# A nanobody against a Thalassomonas STAS domain

The nanobody in this study covers a mixed surface on a STAS domain-containing protein from Thalassomonas. On one side, a helix runs through a loop into a strand, exposing glutamates among basic side chains. On the other, a histidine, a phenylalanine and a proline form a less polar patch.

Target sequence: MSQIEFALSAQGGTLSGEFTRHTVPTLAANTIKKLLKNDNAVLDLKAVSGVDTAGLAWLLALVEQAEKARKEVTLKHLPEDLLKLAKLSGVDHFLPIREC

Starting nanobody: QVQLVESGGGSVQAGGSLRLSCAASGQTSSLIYLGWFRQAPGKEREGVAALNKRYGNTYYADSVKGRFTVSLDNAKNTVYLQMNSLKPEDTALYYCAAADRLPTNRFRAEDYDYWGQGTQVTVSA

Predicted complex (target, then binder):
């Protein structure tokens, strides 16, 4: 069964599992608001196992909301497949990737 | 291709003010961030102020917060740095920078793609 889990952390949060069109709709509506509660947030993606363009769209929405709210978000351990999707879609320059 | 040209540098006594300008030309519609950096003799280049071109958000290094103001005139593609209450430690070569991608750190020079030649600011005691 395909699942995605979000967990809050002191620095922001983590996503674990499949990050796709089938799982993104199961994320709570306030997930982005919770992640952006503080001025600086780190979203750790190390435990993400699958990705598609719905996962990418969710990340772009996160980044847009952070910029509008004058908050900083950093993406840690971005999956290589997600970066490839972002490059193919011409939107990789909008992703705030740490250590890349 | 984007070109950046700074102006407004000069000499001033401590406590004084200067306004730097940076005119951007070329393919400016692709720009996402604008920033001011400075480099004092014998020191590393450091970020001073940054501005999100689309949303107008501004950010400042702690050392200049409350004294410097960055702003943008979108119609002229010109970014300004108003520098008030200047101190001798503000003496540096000031660079305008622009990025056509979202910086991972708004004050990280490596995240900016385009640079001006710099304008000298000298603050005497």
């Amino acid at each position: 069964m395909s699942q995605i889990e979000f967990a809050l952390s002191a620095q922001g949060g983590t996503l674990s599992g499949e990050f796709t069109r089938h799982t993104v709709p199961t994320l709570a509506a306030n997930t982005i608001k919770k992640l952006l509660k503080n001025d600086n947030a780190v979203l750790d993606l190390k435990a993400v196992s699958g990705v598609d363009t719905a996962g990418l769209a969710w990340l772009l929405a996160l980044v847009e909301q952070a910029e509008k709210a004058r908050k900083e978000v950093t993406l840690k351990h971005l999956p290589e497949d997600l970066l490839k999707l972002a490059k193919l879609s011409g939107v990789d320059h909008f992703l705030p990737i740490r250590e890349c | 291709q984007v070109q950046l040209v700074e102006s407004g540098g000069g000499s001033v006594q401590a406590g004084g003010s200067l306004r730097l300008s940076c005119a951007a030309s070329g393919q400016t519609s692709s720009l996402i961030y604008l920033g001011w950096f400075r480099q004092a003799p014998g020191k590393e280049r450091e970020g001073v102020a940054a501005l999100n071109k689309r949303y107008g958000n501004t950010y400042y290094a702690d050392s200049v917060k409350g004294r410097f103001t960055v702003s943008l005139d979108n119609a002229k593609n010109t970014v300004y740095l108003q520098m008030n209450s200047l101190k001798p430690e503000d003496t540096a070569l000031y660079y305008c920078a622009a990025a056509d991608r979202l910086p991972t750190n708004r004050f990280r020079a490596e995240d900016y793609d385009y640079w001006g030649q710099g304008t000298q600011v000298t603050v005497s005691a």

Numbering runs sequentially along each chain and follows no antibody scheme. All structures and binding outcomes described here are computed predictions, not measurements.

In the starting design, the binder's Y33 (CDR1), N52, Y55 and N57 (CDR2) and R106 (CDR3) gather around target E67. Binder I32 (CDR1) and R101, L102 and T104 (CDR3) cover the patch formed by target H93, F94 and P96. Each trial mutates the running best, initially this design, and is compared with it. Mutations carry forward only where stated.

## Trial 1: S29F/R106P

S29F/R106P is predicted to impair binding. S29 in CDR1 has no steady partner, whereas R106 forms salt bridges with target E67 and E72 and a hydrogen bond to the K71 backbone. The variant cannot be placed reliably on the target. Proline removes the charge and constrains the loop, a likely cause, although S29F may contribute.

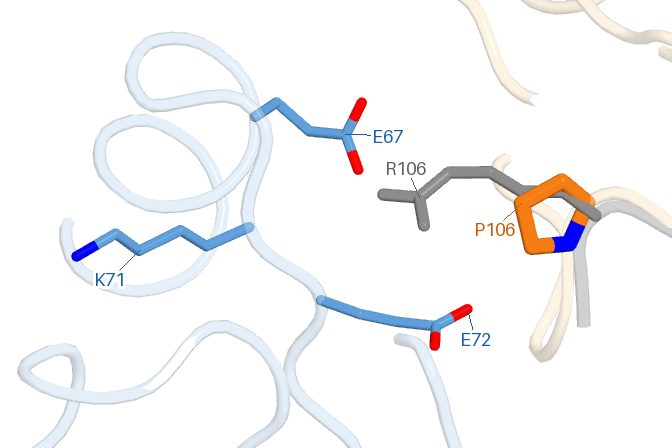
R106P laid onto the earlier design's pose, with the old side chain gray, the new one orange and target E67, K71 and E72 blue. These views use one predicted model apiece and draw its polar contacts as dashes; a bond that most other predictions lack is treated as absent in the text.

## Trial 2: I32V/L102I

I32V/L102I gives a predicted loss. I32 rests against target H93 and F94, while L102 touches E67, F94 and P96 and shares a backbone hydrogen bond with H93. No dependable pose remains. Both replacements are hydrophobic, which suggests that size or shape matters at one or both sites.

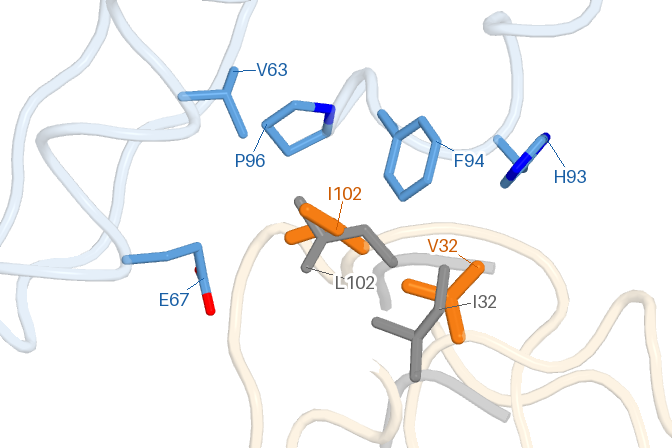
L102I and I32V with target V63, E67, H93, F94 and P96.

## Trial 3: R106K

R106K is predicted to be tolerated, with little change, and is not kept. Lysine retains the salt bridge to target E67 but gives up arginine's contacts with K71 and E72. A positive charge near E67 may therefore be this position's main contribution.

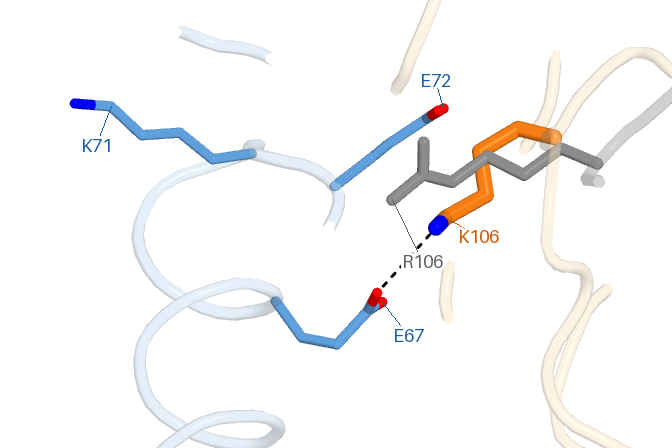
R106K with target E67, K71 and E72.

## Trial 4: G56L/L102I

The pair G56L/L102I is predicted to be damaging. G56 in CDR2 makes no lasting contact, L102 lies against target F94 and P96, and the variant's placement is uncertain. A second loss involving L102I casts suspicion on branching close to the backbone, but replacing glycine could also strain CDR2.

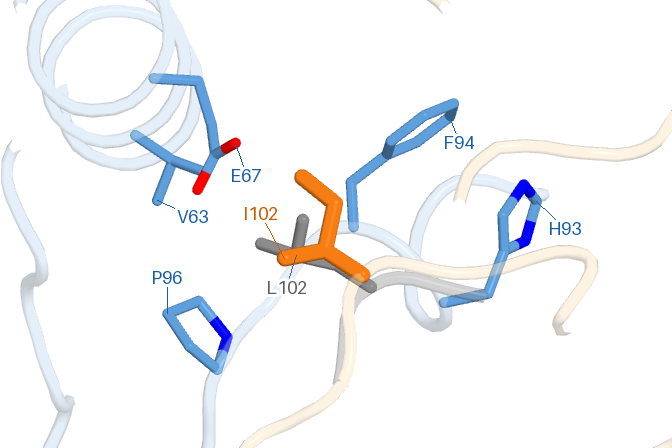
L102I laid onto the earlier design's pose, with target V63, E67, H93, F94 and P96.

## Trial 5: L102V/T104H

A predicted loss follows from L102V/T104H. Both original CDR3 residues lean on target P96, and their replacements yield no convincing complex. Valine may be too short for the patch, or histidine too bulky beside it; the trial cannot separate the two.

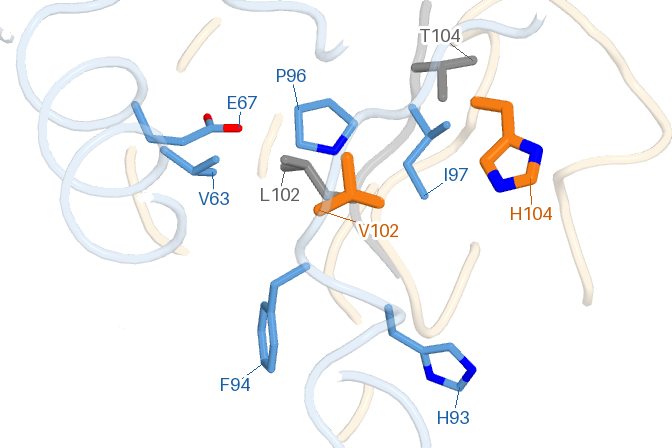
L102V and T104H with target V63, E67, H93, F94, P96 and I97.

## Trial 6: Y33H

Y33H is predicted to impair binding. Tyrosine lies against target E67 and hydrogen-bonds to it, while the histidine variant has no well-defined pose. Histidine can also donate a hydrogen bond, but it probably lacks the reach of tyrosine's ring and hydroxyl.

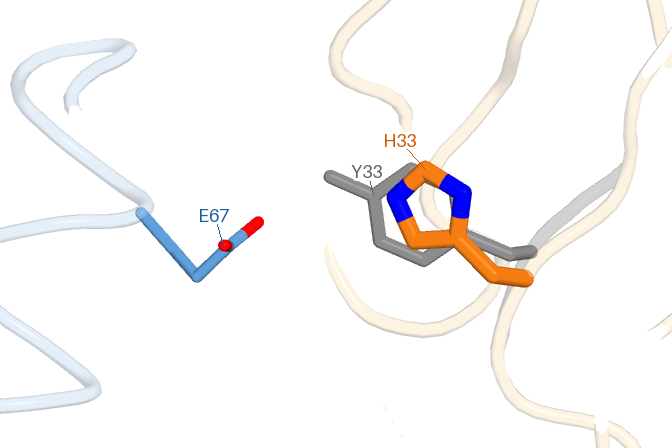
Y33H with target E67.

## Trial 7: L102M/N105S

L102M/N105S brings a large predicted gain and becomes the running best. Methionine keeps the backbone hydrogen bond to target H93 and the packing against F94 and P96, and exchanges contact with E67 for L95. Its flexible, unbranched chain may follow the patch more closely. Also in CDR3, S105 hydrogen-bonds to target E72, which asparagine only grazed.

Elsewhere, binder R54, Y59 and T104 gain contacts with target F94, E67 and T74 respectively, while binder Y55 leaves target K68. This trial alone cannot assign the gain to either mutation.

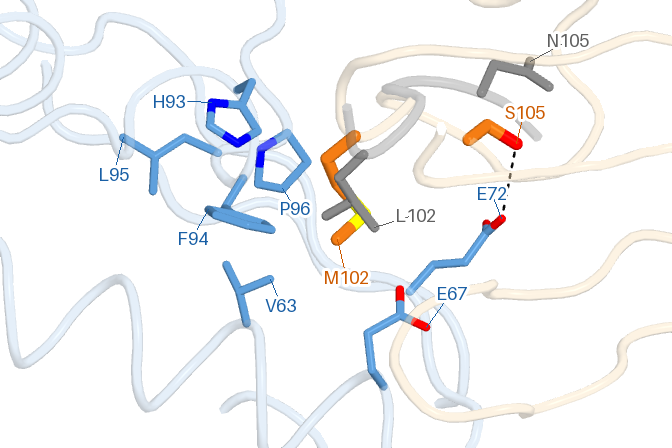
L102M and N105S with target V63, E67, E72 and H93 through P96.

## Trial 8: M102L

The reversion M102L is predicted to be highly damaging. Leucine returns to target E67 and loses L95. Binder R54 and Y59 lose their new contacts, although Y55 and N57 regain packing against target K68 and R70. Because S105 stays in place, the comparison isolates methionine as important, probably through both its own fit and the seating of CDR2.

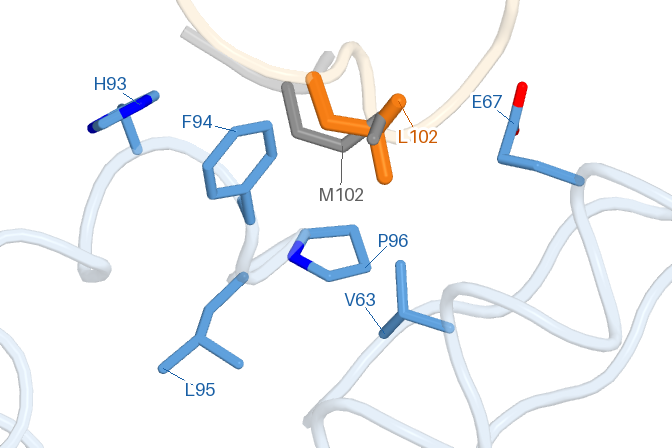
M102L with target V63, E67 and H93 through P96.

## Trial 9: Y33N/R106Y

Y33N/R106Y produces a large predicted loss. Both original residues engage target E67, and without them no reliable pose emerges. Asparagine is much shorter than tyrosine, and tyrosine cannot replace arginine's salt bridges, so either mutation could undermine recognition of this glutamate.

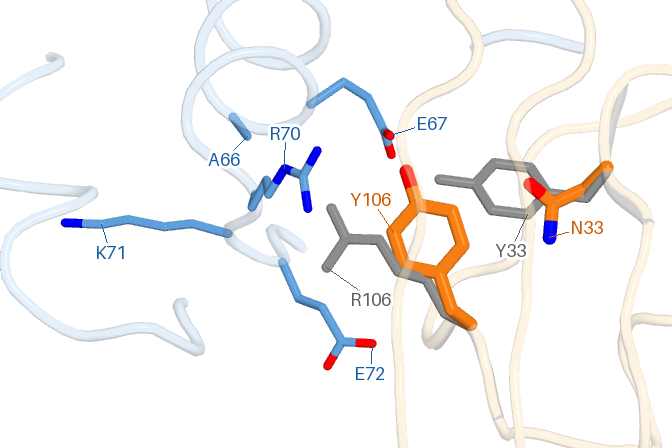
R106Y and Y33N laid onto the earlier design's pose, with target A66, E67, R70, K71 and E72.

## Trial 10: N57Y

N57Y is predicted to improve binding and joins the running best. Asparagine's hydrogen bond to the backbone of target E67 gives way to a ring lying against E67 and K68, while binder Y55 loses its contact with E67. Glutamate and lysine have nonpolar stems beneath their charged tips, and covering these may be worth more than the lost bond.

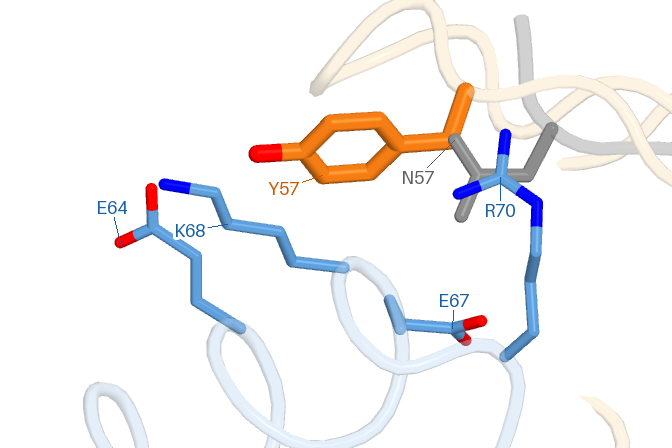
N57Y with target E64, E67, K68 and R70.

## Trial 11: Y55R

Y55R is predicted to be roughly neutral, so the running best stands. Arginine preserves tyrosine's packing against target E64 and adds a salt bridge. Binder R54 and Y57 also gain polar contacts with E64. The cost of stripping water from these groups may offset the new attractions.

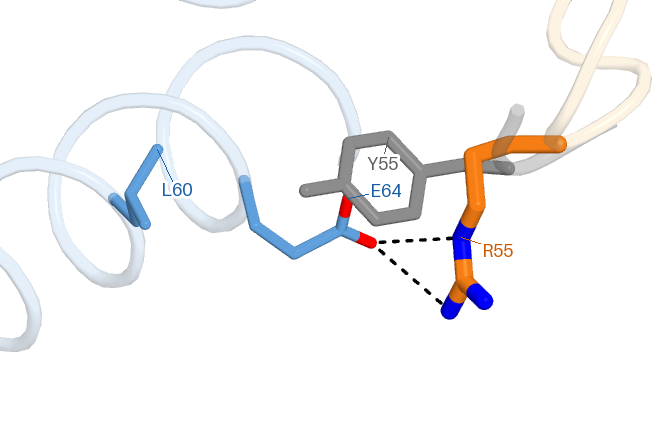
Y55R with target L60 and E64.

## Trial 12: I32L/N52S

I32L/N52S is predicted to impair binding. Leucine covers target H93 and F94 as isoleucine did, and serine hydrogen-bonds to E67, which N52 only brushes in the running best. Binder Y55 and M102 gain packing against target E67 and V63 respectively, but R106 loses its salt bridge to E67. That loss may outweigh the additions.

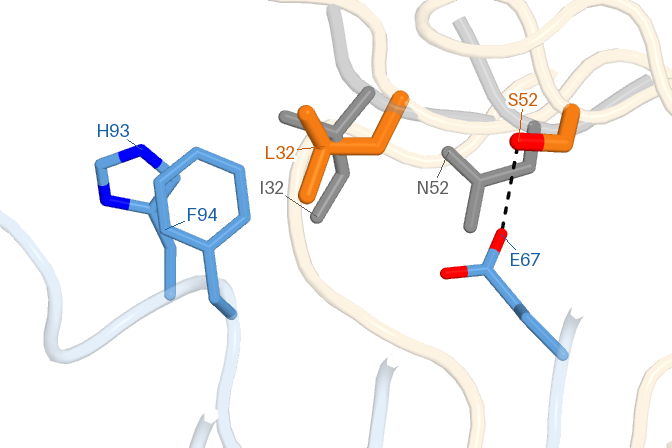
I32L and N52S with target E67, H93 and F94.

## Trial 13: N52S

On its own, N52S gives a predicted loss. Serine again turns a marginal contact with target E67 into a hydrogen bond, with no change elsewhere, so the contacts do not explain the result. N52S could account for the preceding loss by itself, leaving the effect of I32L unresolved.

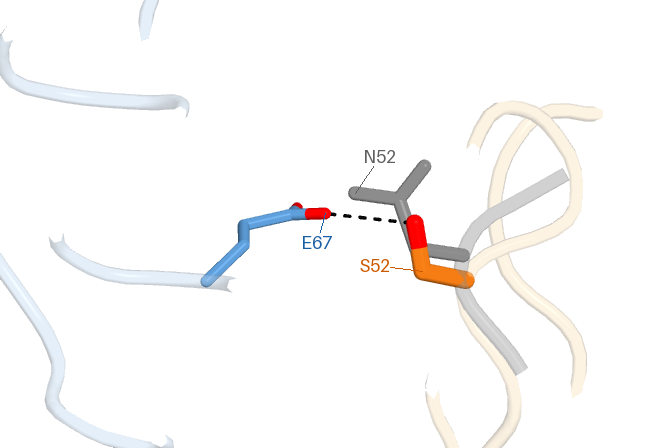
N52S with target E67.

## Trial 14: Y55K/R106Y

Y55K/R106Y is predicted to impair binding severely. Y55 touches target E64 and R106 spans E67, K71 and E72, but the variant finds no trustworthy placement. Since position 55 tolerates another cation, arginine, removal of the charge at 106 is the likelier cause.

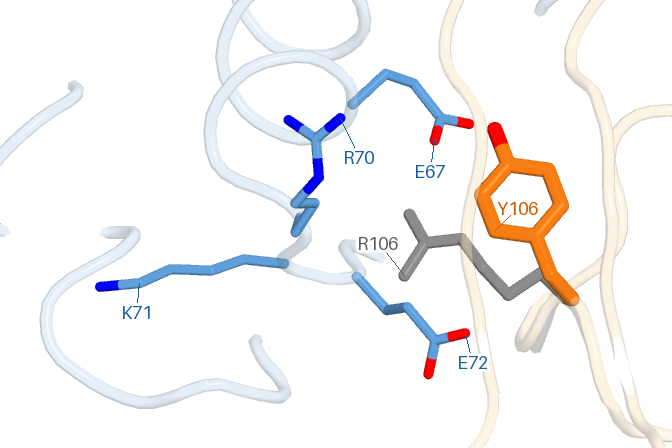
R106Y laid onto the earlier design's pose, with target E67, R70, K71 and E72.

## Trial 15: R101G/P103D

A large predicted loss accompanies R101G/P103D. R101 forms a salt bridge with target D92 and rests on H93, while P103 scarcely reaches target P96. The variant's pose is unresolved. Both mutations flank binder M102 and may loosen its loop, and both make CDR3 less positive near acidic target residues.

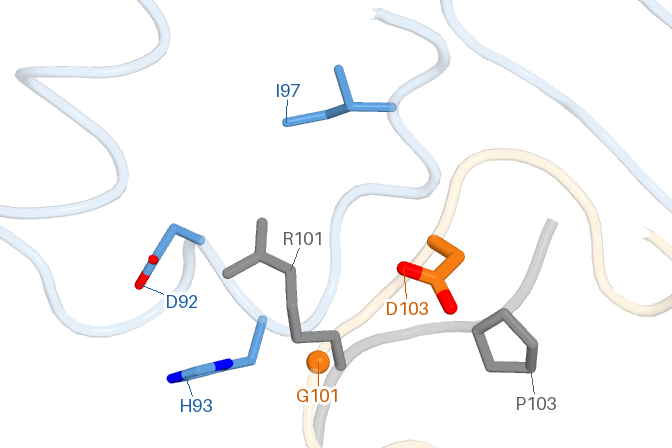
R101G and P103D with target D92, H93 and I97.

## Trial 16: R101T/R106S

R101T/R106S is predicted to be very damaging. The arginines pair with target D92, E67 and E72, and their small, neutral replacements leave no credible pose. This fits a need for long cationic side chains in CDR3, without showing how much each contributes.

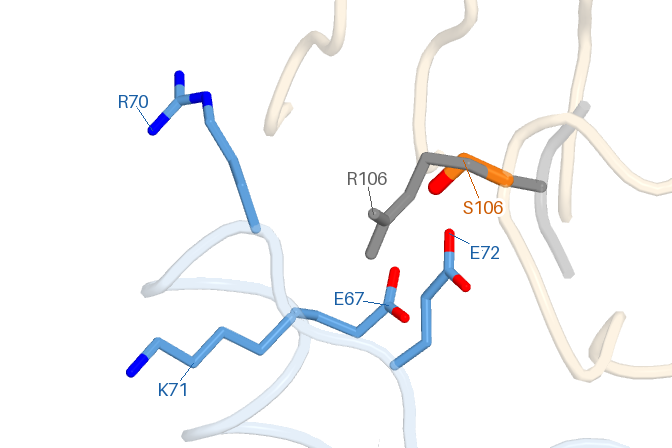
R106S with target E67, R70, K71 and E72.

## Trial 17: N52E

N52E causes a large predicted loss. Like asparagine, glutamate makes only glancing contact with target E67. However, binder T58 loses its backbone hydrogen bond to target R70, and binder R101 comes away from target H93. A negative charge near E67 plausibly repels it and shifts the wider interface.

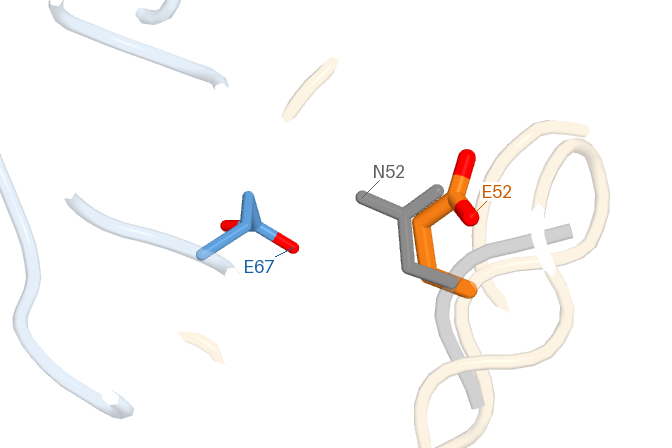
N52E with target E67.

## Trial 18: Y55R/D100I

Y55R/D100I is predicted to be advantageous, and both mutations enter the running best. R55 again adds a salt bridge to the packing against target E64. Binder Y57 gains a hydrogen bond to E64, R106 gains packing against target R70, and Y59 loses a hydrogen bond to target E67.

Y55R alone was neutral, which points to D100I, by itself or in combination. Its contacts offer no explanation, since both residues at this CDR3 position merely skim target H93. Removing a negative charge may help against a surface bearing several carboxylates.

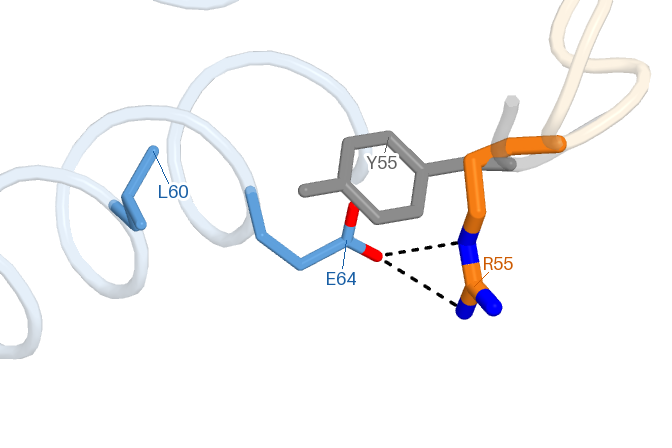
Y55R with target L60 and E64.

## Trial 19: N52Q/Y59V

N52Q/Y59V is predicted to impair binding greatly. N52 now hydrogen-bonds to target E67, and glutamine does likewise. Valine keeps Y59's contact with target R70 but loses its hydrogen bond to the E67 backbone. Binder R106 leaves R70, while Y57 gains packing against target E64. The missing hydroxyl, the longer side chain at 52, or both may be responsible.

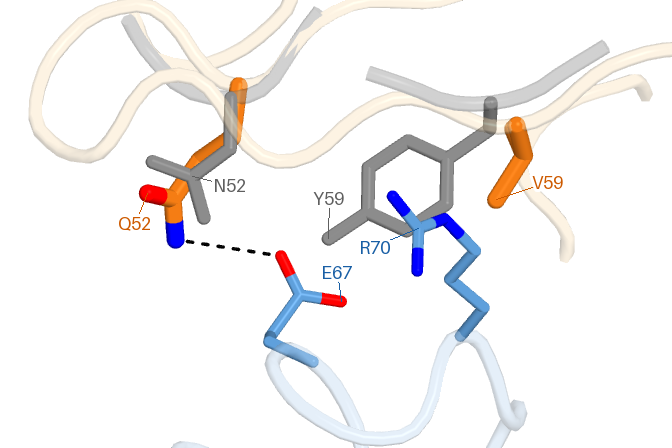
Y59V and N52Q with target E67 and R70.

## The resulting design

The overall best design carries Y55R/N57Y/D100I/L102M/N105S. It shows a large predicted gain over the start, and its interface is modelled with confidence.

Final nanobody: QVQLVESGGGSVQAGGSLRLSCAASGQTSSLIYLGWFRQAPGKEREGVAALNKRRGYTYYADSVKGRFTVSLDNAKNTVYLQMNSLKPEDTALYYCAAAIRMPTSRFRAEDYDYWGQGTQVTVSA

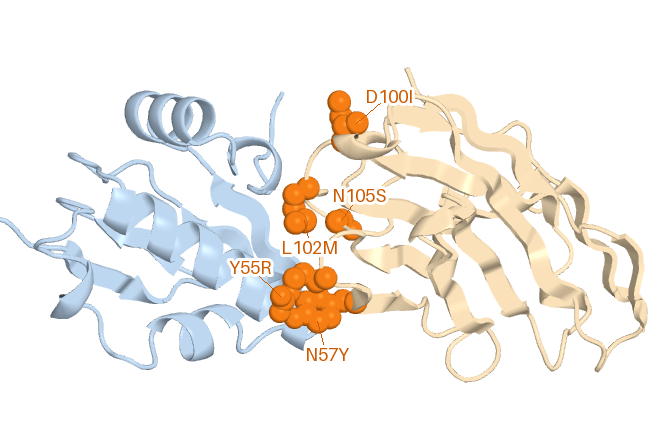
The whole final complex, with the target pale blue, the binder pale orange and side chains that differ from the start as orange spheres.

## What this target wants from a binder

On the target patch from H93 to P96, the predictions favor flexible, unbranched methionine at binder position 102, with its backbone bonded to H93. Leucine fares much worse, and every pair containing isoleucine or valine there is a predicted loss. Binder I32, R101 and T104 complete the cover.

Around target E67, they favor tyrosine at binder position 33, asparagine at 52 and a long cation at 106, where lysine is tolerated in the starting design. Tyrosine at 57 covers the neighbouring helix surface, and Y59 bonds to its backbone. Binder R55 and S105 supply partners for target E64 and E72, although neither is shown to help alone; R55 gives a predicted gain together with I100.

The predictions argue against shortening Y33, placing serine or especially glutamate at 52, and combinations that strip positive charge from CDR3. They also show that an extra hydrogen bond or salt bridge is not sufficient reason to keep a mutation.